# Mutating a minibinder against an octanoyltransferase

The binder covers a surface of the Maridesulfovibrio salexigens octanoyltransferase made of an exposed β-strand, a neighboring helix and several loops. Hydrophobic side chains lie along the strand and helix, with lysines and arginines around them.

Target sequence: MEFIDLGLIPHGEAERIQLERLKQVMEGTAEDALYLLEHPPVVTLGRQGGLENLLISEEALKAMGAEVVQTARGGNITCHYPGQMVVYPVMRIEKRRGGIKKFFFDMEETAIRTAARFGVQAARSEGRPGVWVGPGKLCSIGIGVKKWITYHGLSFNVSSDMKLFDAITLCGLHGAHPTSLSREAGKEISTEEVKNVFREEFGKVFTDTAVAAS

The binder is a 64-residue miniprotein with two helices and three strands.

Starting binder sequence: SLEEEKLRRGIKRLEEIIINEGNDAPYTKILKVRVDGDEVPVTFLFEGQWREVVYDKEIVIALS

Computed backbone of the complex, before any changes:
């Protein structure tokens, strides 16, 4: 598996990179990859989450330096911004032990272990997707599968500055809110620190899966 | 149509694959399957949590 830090990269370019890698992995000309990155400010709309969940105008968002991007993914509106780590695993899922179920579970486990390395006890929440600290959503996870290879992935809120979330309504978060690693830890943590820890924990969790297949 | 029939069979096959994968999770339930343009979002229950995975429609048809 190859680990690639793309730095700060536009949403559309990261999607192109994922799809290009997905083709190479499918053809057997490249190994699986884990991309770690941040996006410039962007609000993404899913097929079910439209402009009605945007609390300010597209013009106001653009004036703040944020894009609005319609995506083909299912699900609701979300956002990305500098200070949120984004992780895109582009990996073969066909014949993987435990299949898509174990893959999701292992992504969640990696995020939980990463938070613990900073003194934050995160957990899965029954009946709600993602990784949580009490009522606060720390991570969002959305996986796509093309040609039996994963793409998309996980967003991990790191910075205490989460202002872009104020511009959107997150469906299904009644009685809940977004939170971040820095807010829960009570100190500012950099995305660079979290990328390094996440990469290490990912390697441990996903190596255990590979060994267990034997 | 032929494509619609292949899609229905492909979805049924995909549900079976998800349900039967992994010896570590004895309980899995398919909660919702949609056709949404070129994609097939699948919502499933596994280890007490709801999760959504989005499959390419082409894969699903190929399973038929």
């Amino acid at each position: 598996m190859e680990f690639i830090d793309l730095g700060l990269i536009p949403h559309g370019e990261a999607e192109r990179i994922q799809l290009e890698r997905l083709k190479q992995v499918m053809e057997g000309t490249a190994e699986d990859a884990l991309y770690l990155l941040e996006h410039p400010p962007v609000v993404t709309l899913g097929r079910q989450g439209g402009l009605e969940n945007l609390l300010i105008s597209e013009e106001a968002l653009k004036a703040m330096g944020a894009e609005v991007v319609q995506t083909a993914r299912g699900g609701n509106i979300t956002c990305h911004y500098p200070g949120q780590m984004v992780v895109y695993p582009v990996m073969r899922i066909e014949k993987r032990r435990g299949g898509i179920k174990k893959f999701f579970f292992d992504m969640e486990e990696t995020a939980i272990r990463t938070a613990a390395r900073f003194g934050v006890q995160a957990a899965r929440s029954e009946g709600r997707p993602g990784v949580w600290v009490g009522p606060g959503k720390l991570c969002s996870i959305g996986i796509g599968v093309k040609k039996w290879i994963t793409y998309h992935g996980l967003s991990f809120n790191v910075s205490s500055d989460m202002k872009l979330f104020d511009a959107i309504t997150l469906c299904g978060l009644h009685g809940a809110h977004p939170t971040s690693l820095s807010r829960e830890a009570g100190k500012e943590i950099s995305t660079e620190e979290v990328k390094n820890v996440f990469r290490e924990e990912f390697g441990k969790v996903f190596t255990d899966t590979a060994v267990a297949a034997s | 149509s032929l494509e619609e029939e292949k899609l229905r069979r492909g979805i049924k096959r995909l549900e079976e694959i998800i349900i039967n994968e992994g010896n570590d999770a004895p309980y899995t339930k398919i909660l919702k399957v949609r056709v949404d343009g070129d994609e097939v979002p699948v919502t499933f229950l596994f280890e007490g949590q709801w999760r959504e995975v989005v499959y390419d429609k082409e894969i699903v048809i190929a399973l038929s």

In the starting complex, binder strand 3 pairs with the target strand, through backbone hydrogen bonds from binder V54 and D56 to target I143 and V145. The end of binder helix 1 and the following loop gather around target K101.

All structures and outcomes here come from a structure prediction model, and none has been tested experimentally. A script picks the mutations, and each design is built on the running best and compared with it.

## 1. Y55F

Binder Y55, in strand 3, rests against target V145 and W148, and Y55F removes its hydroxyl. For binding to the target, the mutation is predicted to be inconsequential, so the starting design remains the running best.

F55 touches the same two residues, which suggests that the ring does the packing and the hydroxyl adds little.

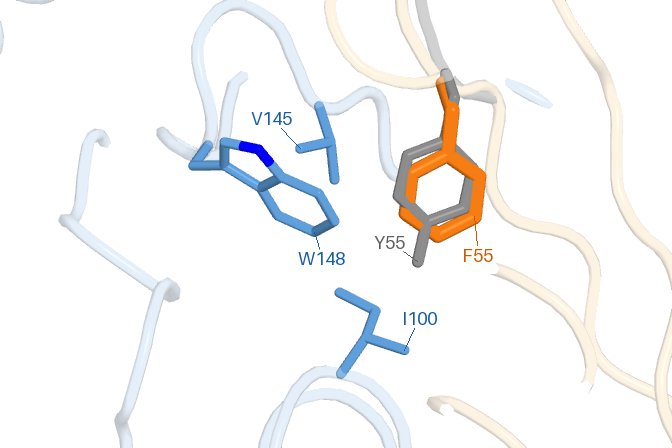
Y55F beside target I100, V145 and W148, with the old side chain in gray, the new one in orange and target residues in blue. These views use one predicted model apiece and draw its polar contacts as dashes; the text counts only contacts that most of the models share.

## 2. E39S and E52Y

Binder E39, in strand 2, forms a salt bridge with target R47, while binder E52, in strand 3, only grazes target G75, F104 and I143. If E39S and E52Y are engineered into this binder, the target is predicted to find it a far looser partner. Neither is kept.

The model cannot place this variant with confidence, so there are no new contacts to read. Serine may be too small to engage target R47, or tyrosine too bulky for its site, and this design cannot separate the two.

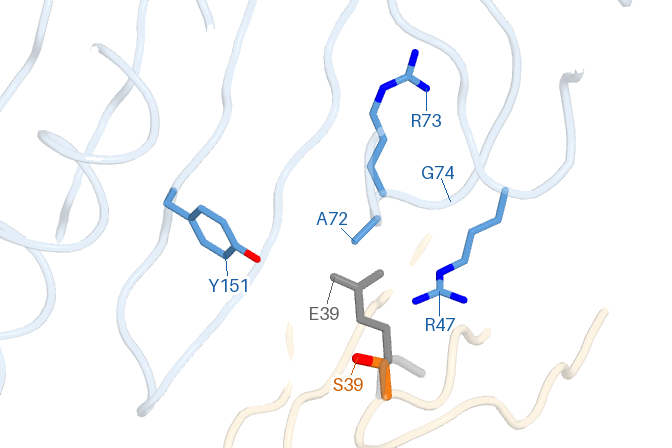
E39S, overlaid on the earlier design's pose, near target R47, A72 and R73.

## 3. G37H

Binder G37 lies in the loop between strands 1 and 2 and has no steady contact with the target. Benchmarked against the running best, the G37H variant ranks far lower for predicted binding, and glycine stays.

No reliable complex emerges, and contacts do not explain the loss. Glycine can adopt backbone angles that strain other residues, so histidine may distort the turn that presents binder D36 and E39 to target R47.

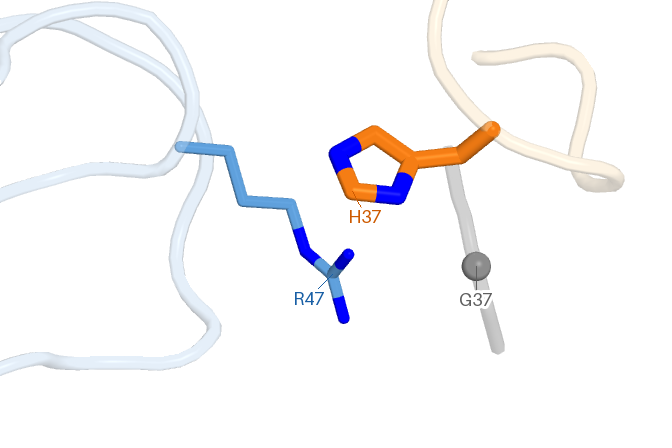
G37H, overlaid on the earlier design's pose, with target R47.

## 4. Q49V and R51Y

Both mutations fall in binder strand 3. Q49 touches target R124 and S125 and hydrogen bonds to the S125 backbone. Binder R51 lies against target F104 and forms a salt bridge with E108, though it also sits near the like charge of target R124. Model output for Q49V with R51Y: severely impaired binding to the target. The pair is dropped.

The binder's placement becomes uncertain. Losing the salt bridge to target E108 is a plausible cause, but this design isolates neither mutation.

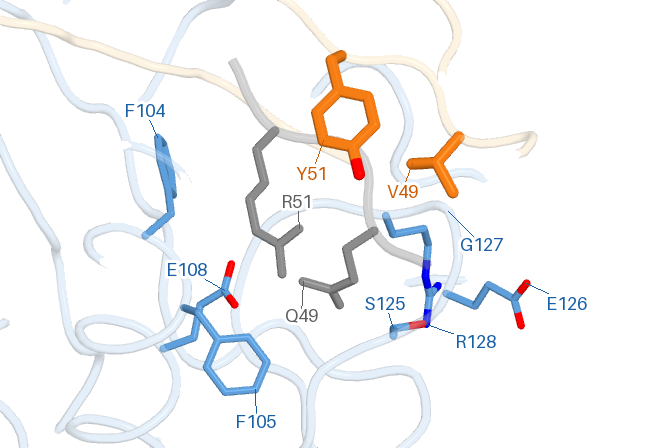
Q49V and R51Y, overlaid on the earlier design's pose, among target F104, F105, E108 and S125.

## 5. E58D

Binder E58, in helix 2, forms a salt bridge with target K147. E58D keeps the charge on a side chain one carbon shorter. For binding to the target, the mutation is predicted to be very harmful, and it is discarded.

The model settles on no trustworthy arrangement. Negative charge alone seems insufficient here: aspartate may fall short of the lysine, and it generally suits helices less well than glutamate.

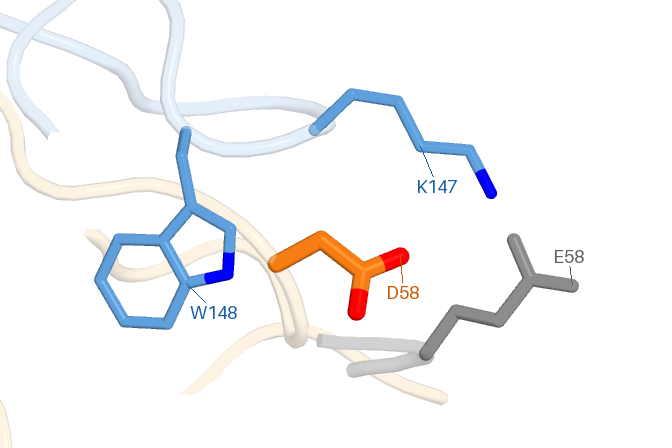
E58D, overlaid on the earlier design's pose, beside target K147 and W148.

## 6. E58W

E58W replaces the same binder glutamate, the partner of target K147, with a large neutral ring. With this mutation engineered in, the target is expected to find the binder a much looser partner. The starting design remains the running best.

Again there is no dependable pose to inspect. Together with E58D, the result suggests that this position needs both the charge and the reach of glutamate.

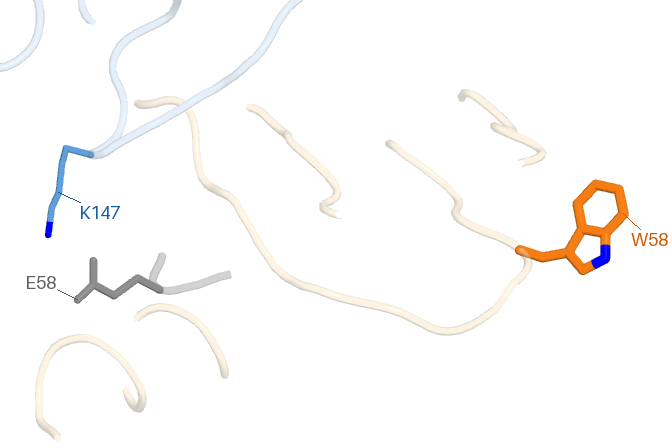
E58W, overlaid on the earlier design's pose, with target K147.

## 7. E39D

E39D shortens the acidic side chain in binder strand 2 that pairs with target R47. Benchmarked against the running best, this variant ranks higher for predicted binding and becomes the new running best.

D39 keeps the salt bridge and now also packs against R47. Elsewhere, binder I18 shifts its packing from target K101 to I100 and binder F44 reaches target F104, while binder D36 loses its hydrogen bond to target Q48. The shorter side chain may let the sheet sit more snugly against the arginine. The same swap has the opposite effect at binder position 58, so the preferred length depends on the site.

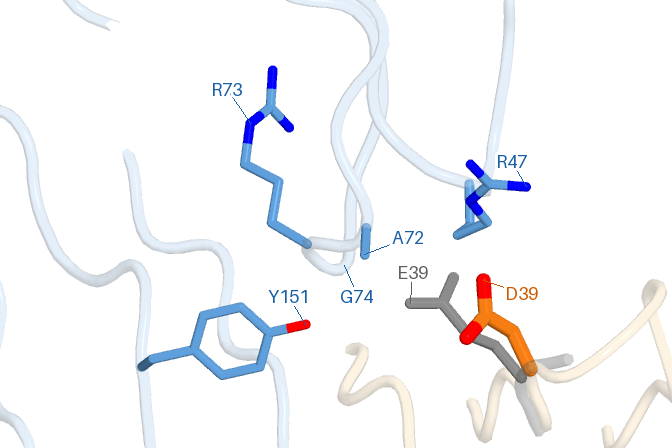
E39D near target R47, A72, R73, G74 and Y151.

## 8. Q49V

In the running best, binder Q49 touches target R124, R128 and P129 and hydrogen bonds to the backbone of R128 and G130. Model output for Q49V on its own: improved binding to the target. It is carried forward with E39D.

V49 retains only the contact with target R124, so the contacts do not account for the gain. Valine favors β-structure and may steady the start of binder strand 3. The result also points to R51Y as the likelier problem in design 4, although that design lacks E39D.

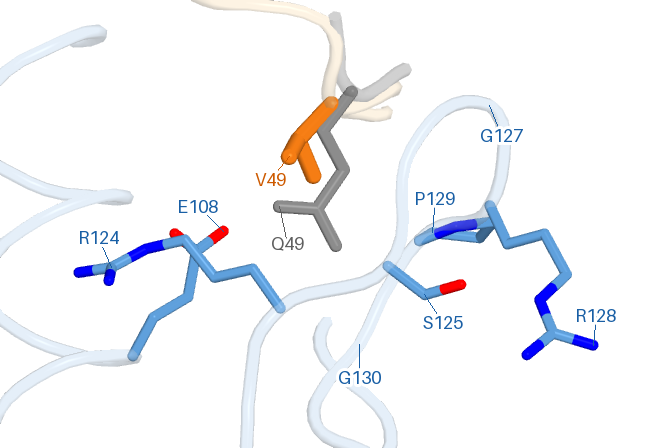
Q49V with target R124, R128, P129 and G130.

## 9. E52F

Binder E52 now lies against target G74 and G75, and E52F puts an aromatic ring there. For binding to the target, the mutation is computed to be strongly harmful, so glutamate is retained.

The model finds no convincing way to dock the variant. A rigid ring may not fit against this glycine loop, and the lost charge may matter on so basic a surface. Either reason would also apply to E52Y in design 2.

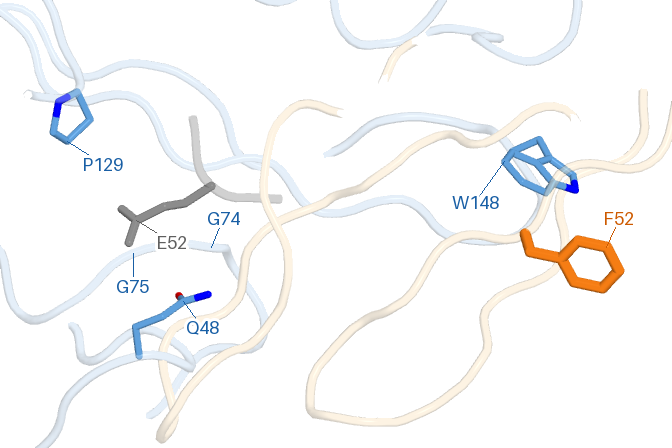
E52F, overlaid on the earlier design's pose, near target Q48, G74 and G75.

## 10. L63A

Binder L63, near the end of helix 2, leans on target W148. If L63A is engineered into this binder, the target is predicted to find it a far looser partner. Leucine stays.

A63 makes no steady contact with the target, and new contacts from binder F46 and E47 to target F105 do not compensate. Leucine probably helps bury the tryptophan and anchor helix 2, a job for which a methyl group is too small.

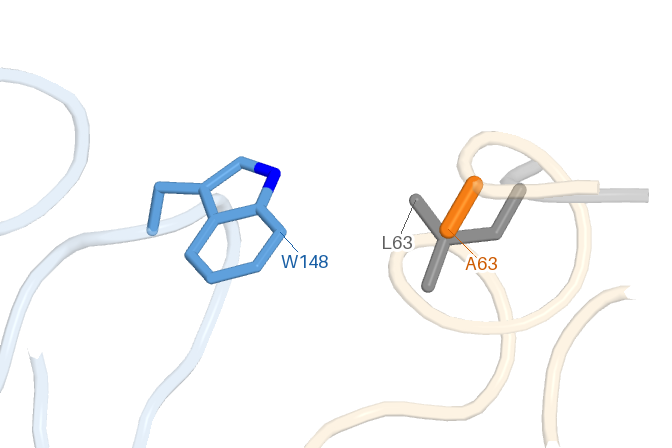
L63A beside target W148.

## 11. E21Y

Binder E21, in the loop after helix 1, touches target G98 and G99. Its side chain hydrogen bonds to the backbone of target I100, and its backbone to target K101. Benchmarked against the running best, the E21Y variant ranks lower for predicted binding and is set aside.

Y21 preserves these contacts except for the bond to I100. A carboxylate suits the exposed backbone NH groups at the start of a helix, so the likely cost is the loss of a cap on the target helix.

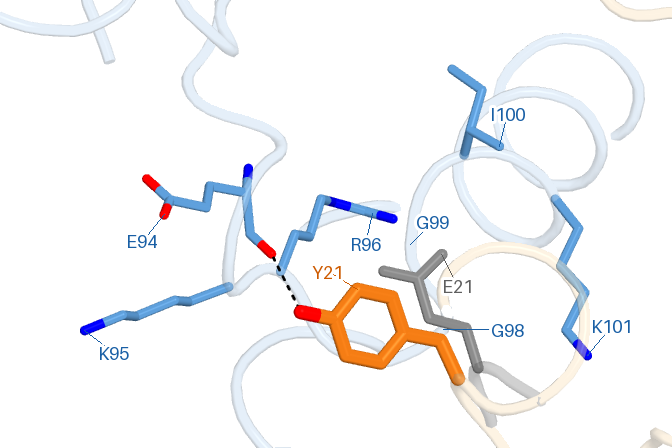
E21Y near target G98, G99, I100 and K101.

## 12. D56R

Binder D56, in strand 3, pairs its backbone with target V145 and rests against K146. D56R reverses its charge. Model output for this mutation: impaired binding to the target. The running best is unchanged.

R56 keeps both contacts, while binder I59 loses touch with target K147. Since the strand pairing survives, the likely penalty is repulsion between the arginine and target K146 and K147.

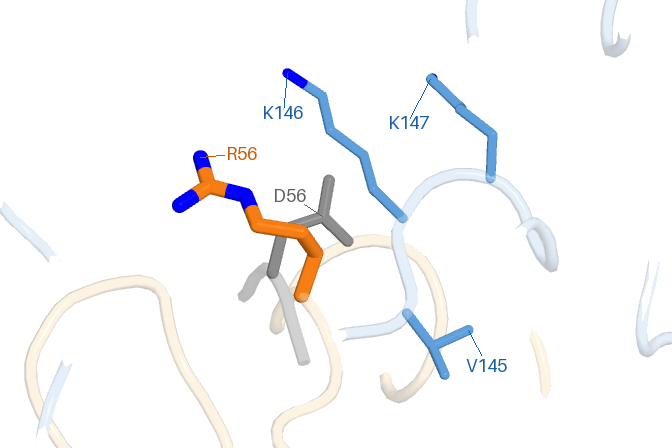
D56R with target V145, K146 and K147.

## 13. W50L and I59D

Binder W50, in strand 3, lies against target G127 and R128, and binder I59, in helix 2, against target K147 and W148. For binding to the target, W50L and I59D together are predicted to be beneficial. Both join the running best.

L50 touches target R128 and P129. Binder D59 keeps the isoleucine's packing partners and adds a salt bridge to target K147 and a hydrogen bond to its backbone. Binder D56 also gains a salt bridge to target K146, and binder L14 reaches target W148. Better charge matching with the two lysines is a plausible explanation, but neither mutation is tested alone.

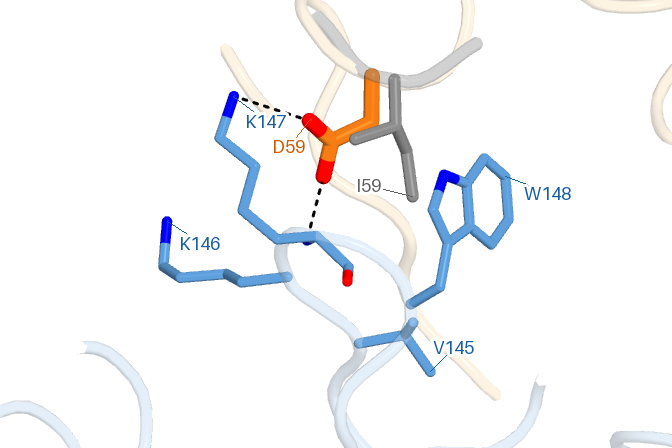
I59D beside target V145, K146, K147 and W148.

## 14. D39F

Binder D39 packs against target R47 and forms a salt bridge with it. If D39F is engineered into this binder, the target is expected to find it an essentially unchanged partner. The running best keeps aspartate.

F39 gives up the salt bridge and lies against target R47 and A72. Aromatic rings can associate favorably with arginine, so packing may make up for the lost charge pair.

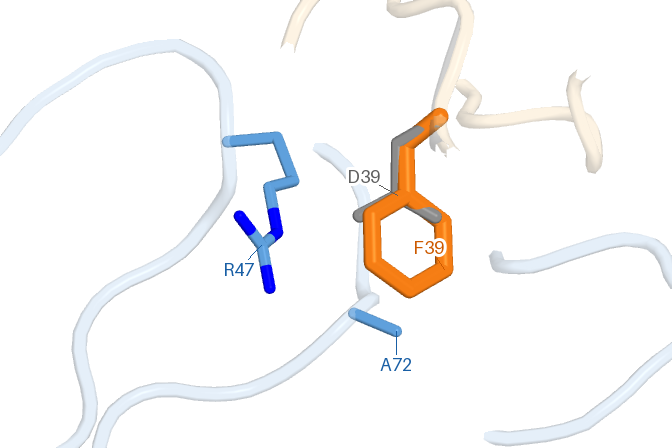
D39F next to target R47 and A72.

## 15. L50K

Binder L50 touches target R128 and P129, and L50K introduces a flexible, positive side chain. Benchmarked against the running best, the variant ranks about equally for predicted binding, so leucine stays.

K50 keeps both contacts and adds target G127. Its aliphatic stem may stand in for leucine while the charged tip stays in solvent.

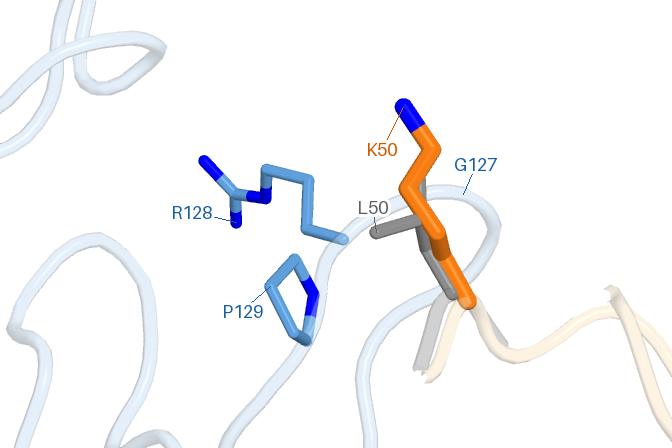
L50K with target G127, R128 and P129.

## The overall best design

The best is design 13, which carries E39D, Q49V, W50L and I59D. It ranks far above the start for predicted binding, and its interface is modelled with confidence.

Final binder sequence: SLEEEKLRRGIKRLEEIIINEGNDAPYTKILKVRVDGDDVPVTFLFEGVLREVVYDKEDVIALS

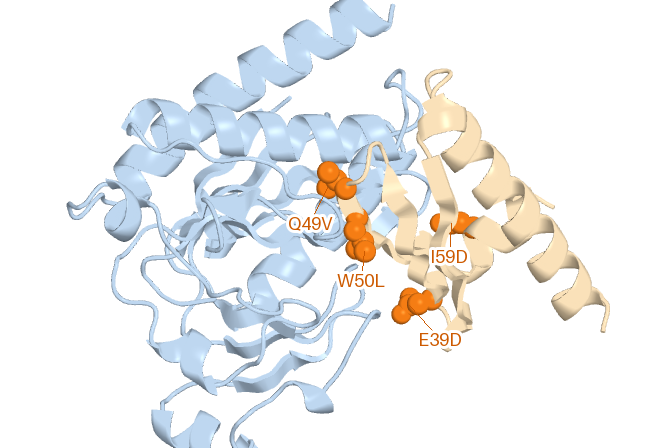
The final complex, with the target in pale blue, the binder in pale orange and side chains that differ from the start as orange spheres.

## What this target wants from a binder

The predictions favor a binder that pairs a strand with target I143 and V145 and covers the hydrophobic surface on either side. Binder F44 and V53, neither varied here, cover target I100 and F104. Target W148 is met by a ring at binder position 55, either tyrosine or phenylalanine, and by leucine at 63, where alanine falls well short.

Around this core, the predictions favor well-placed acids. Binder D56, E58 and D59 face target K146 and K147, with glutamate specifically preferred at 58. Binder E21 meets the start of the target helix, and E52 lies against target G74 and G75. Binder R51 supplies the opposite charge for target E108 and is probably worth keeping.

Other binder positions allow more choice. At 39, aspartate and phenylalanine both pack against target R47 and fare alike. Valine is preferred to glutamine at 49, and leucine and lysine serve about equally at 50. The changes the predictions disfavor are aromatic rings at 21, 52 or 58, arginine at 56, shorter side chains at 58 or 63, and histidine in place of the loop glycine at 37.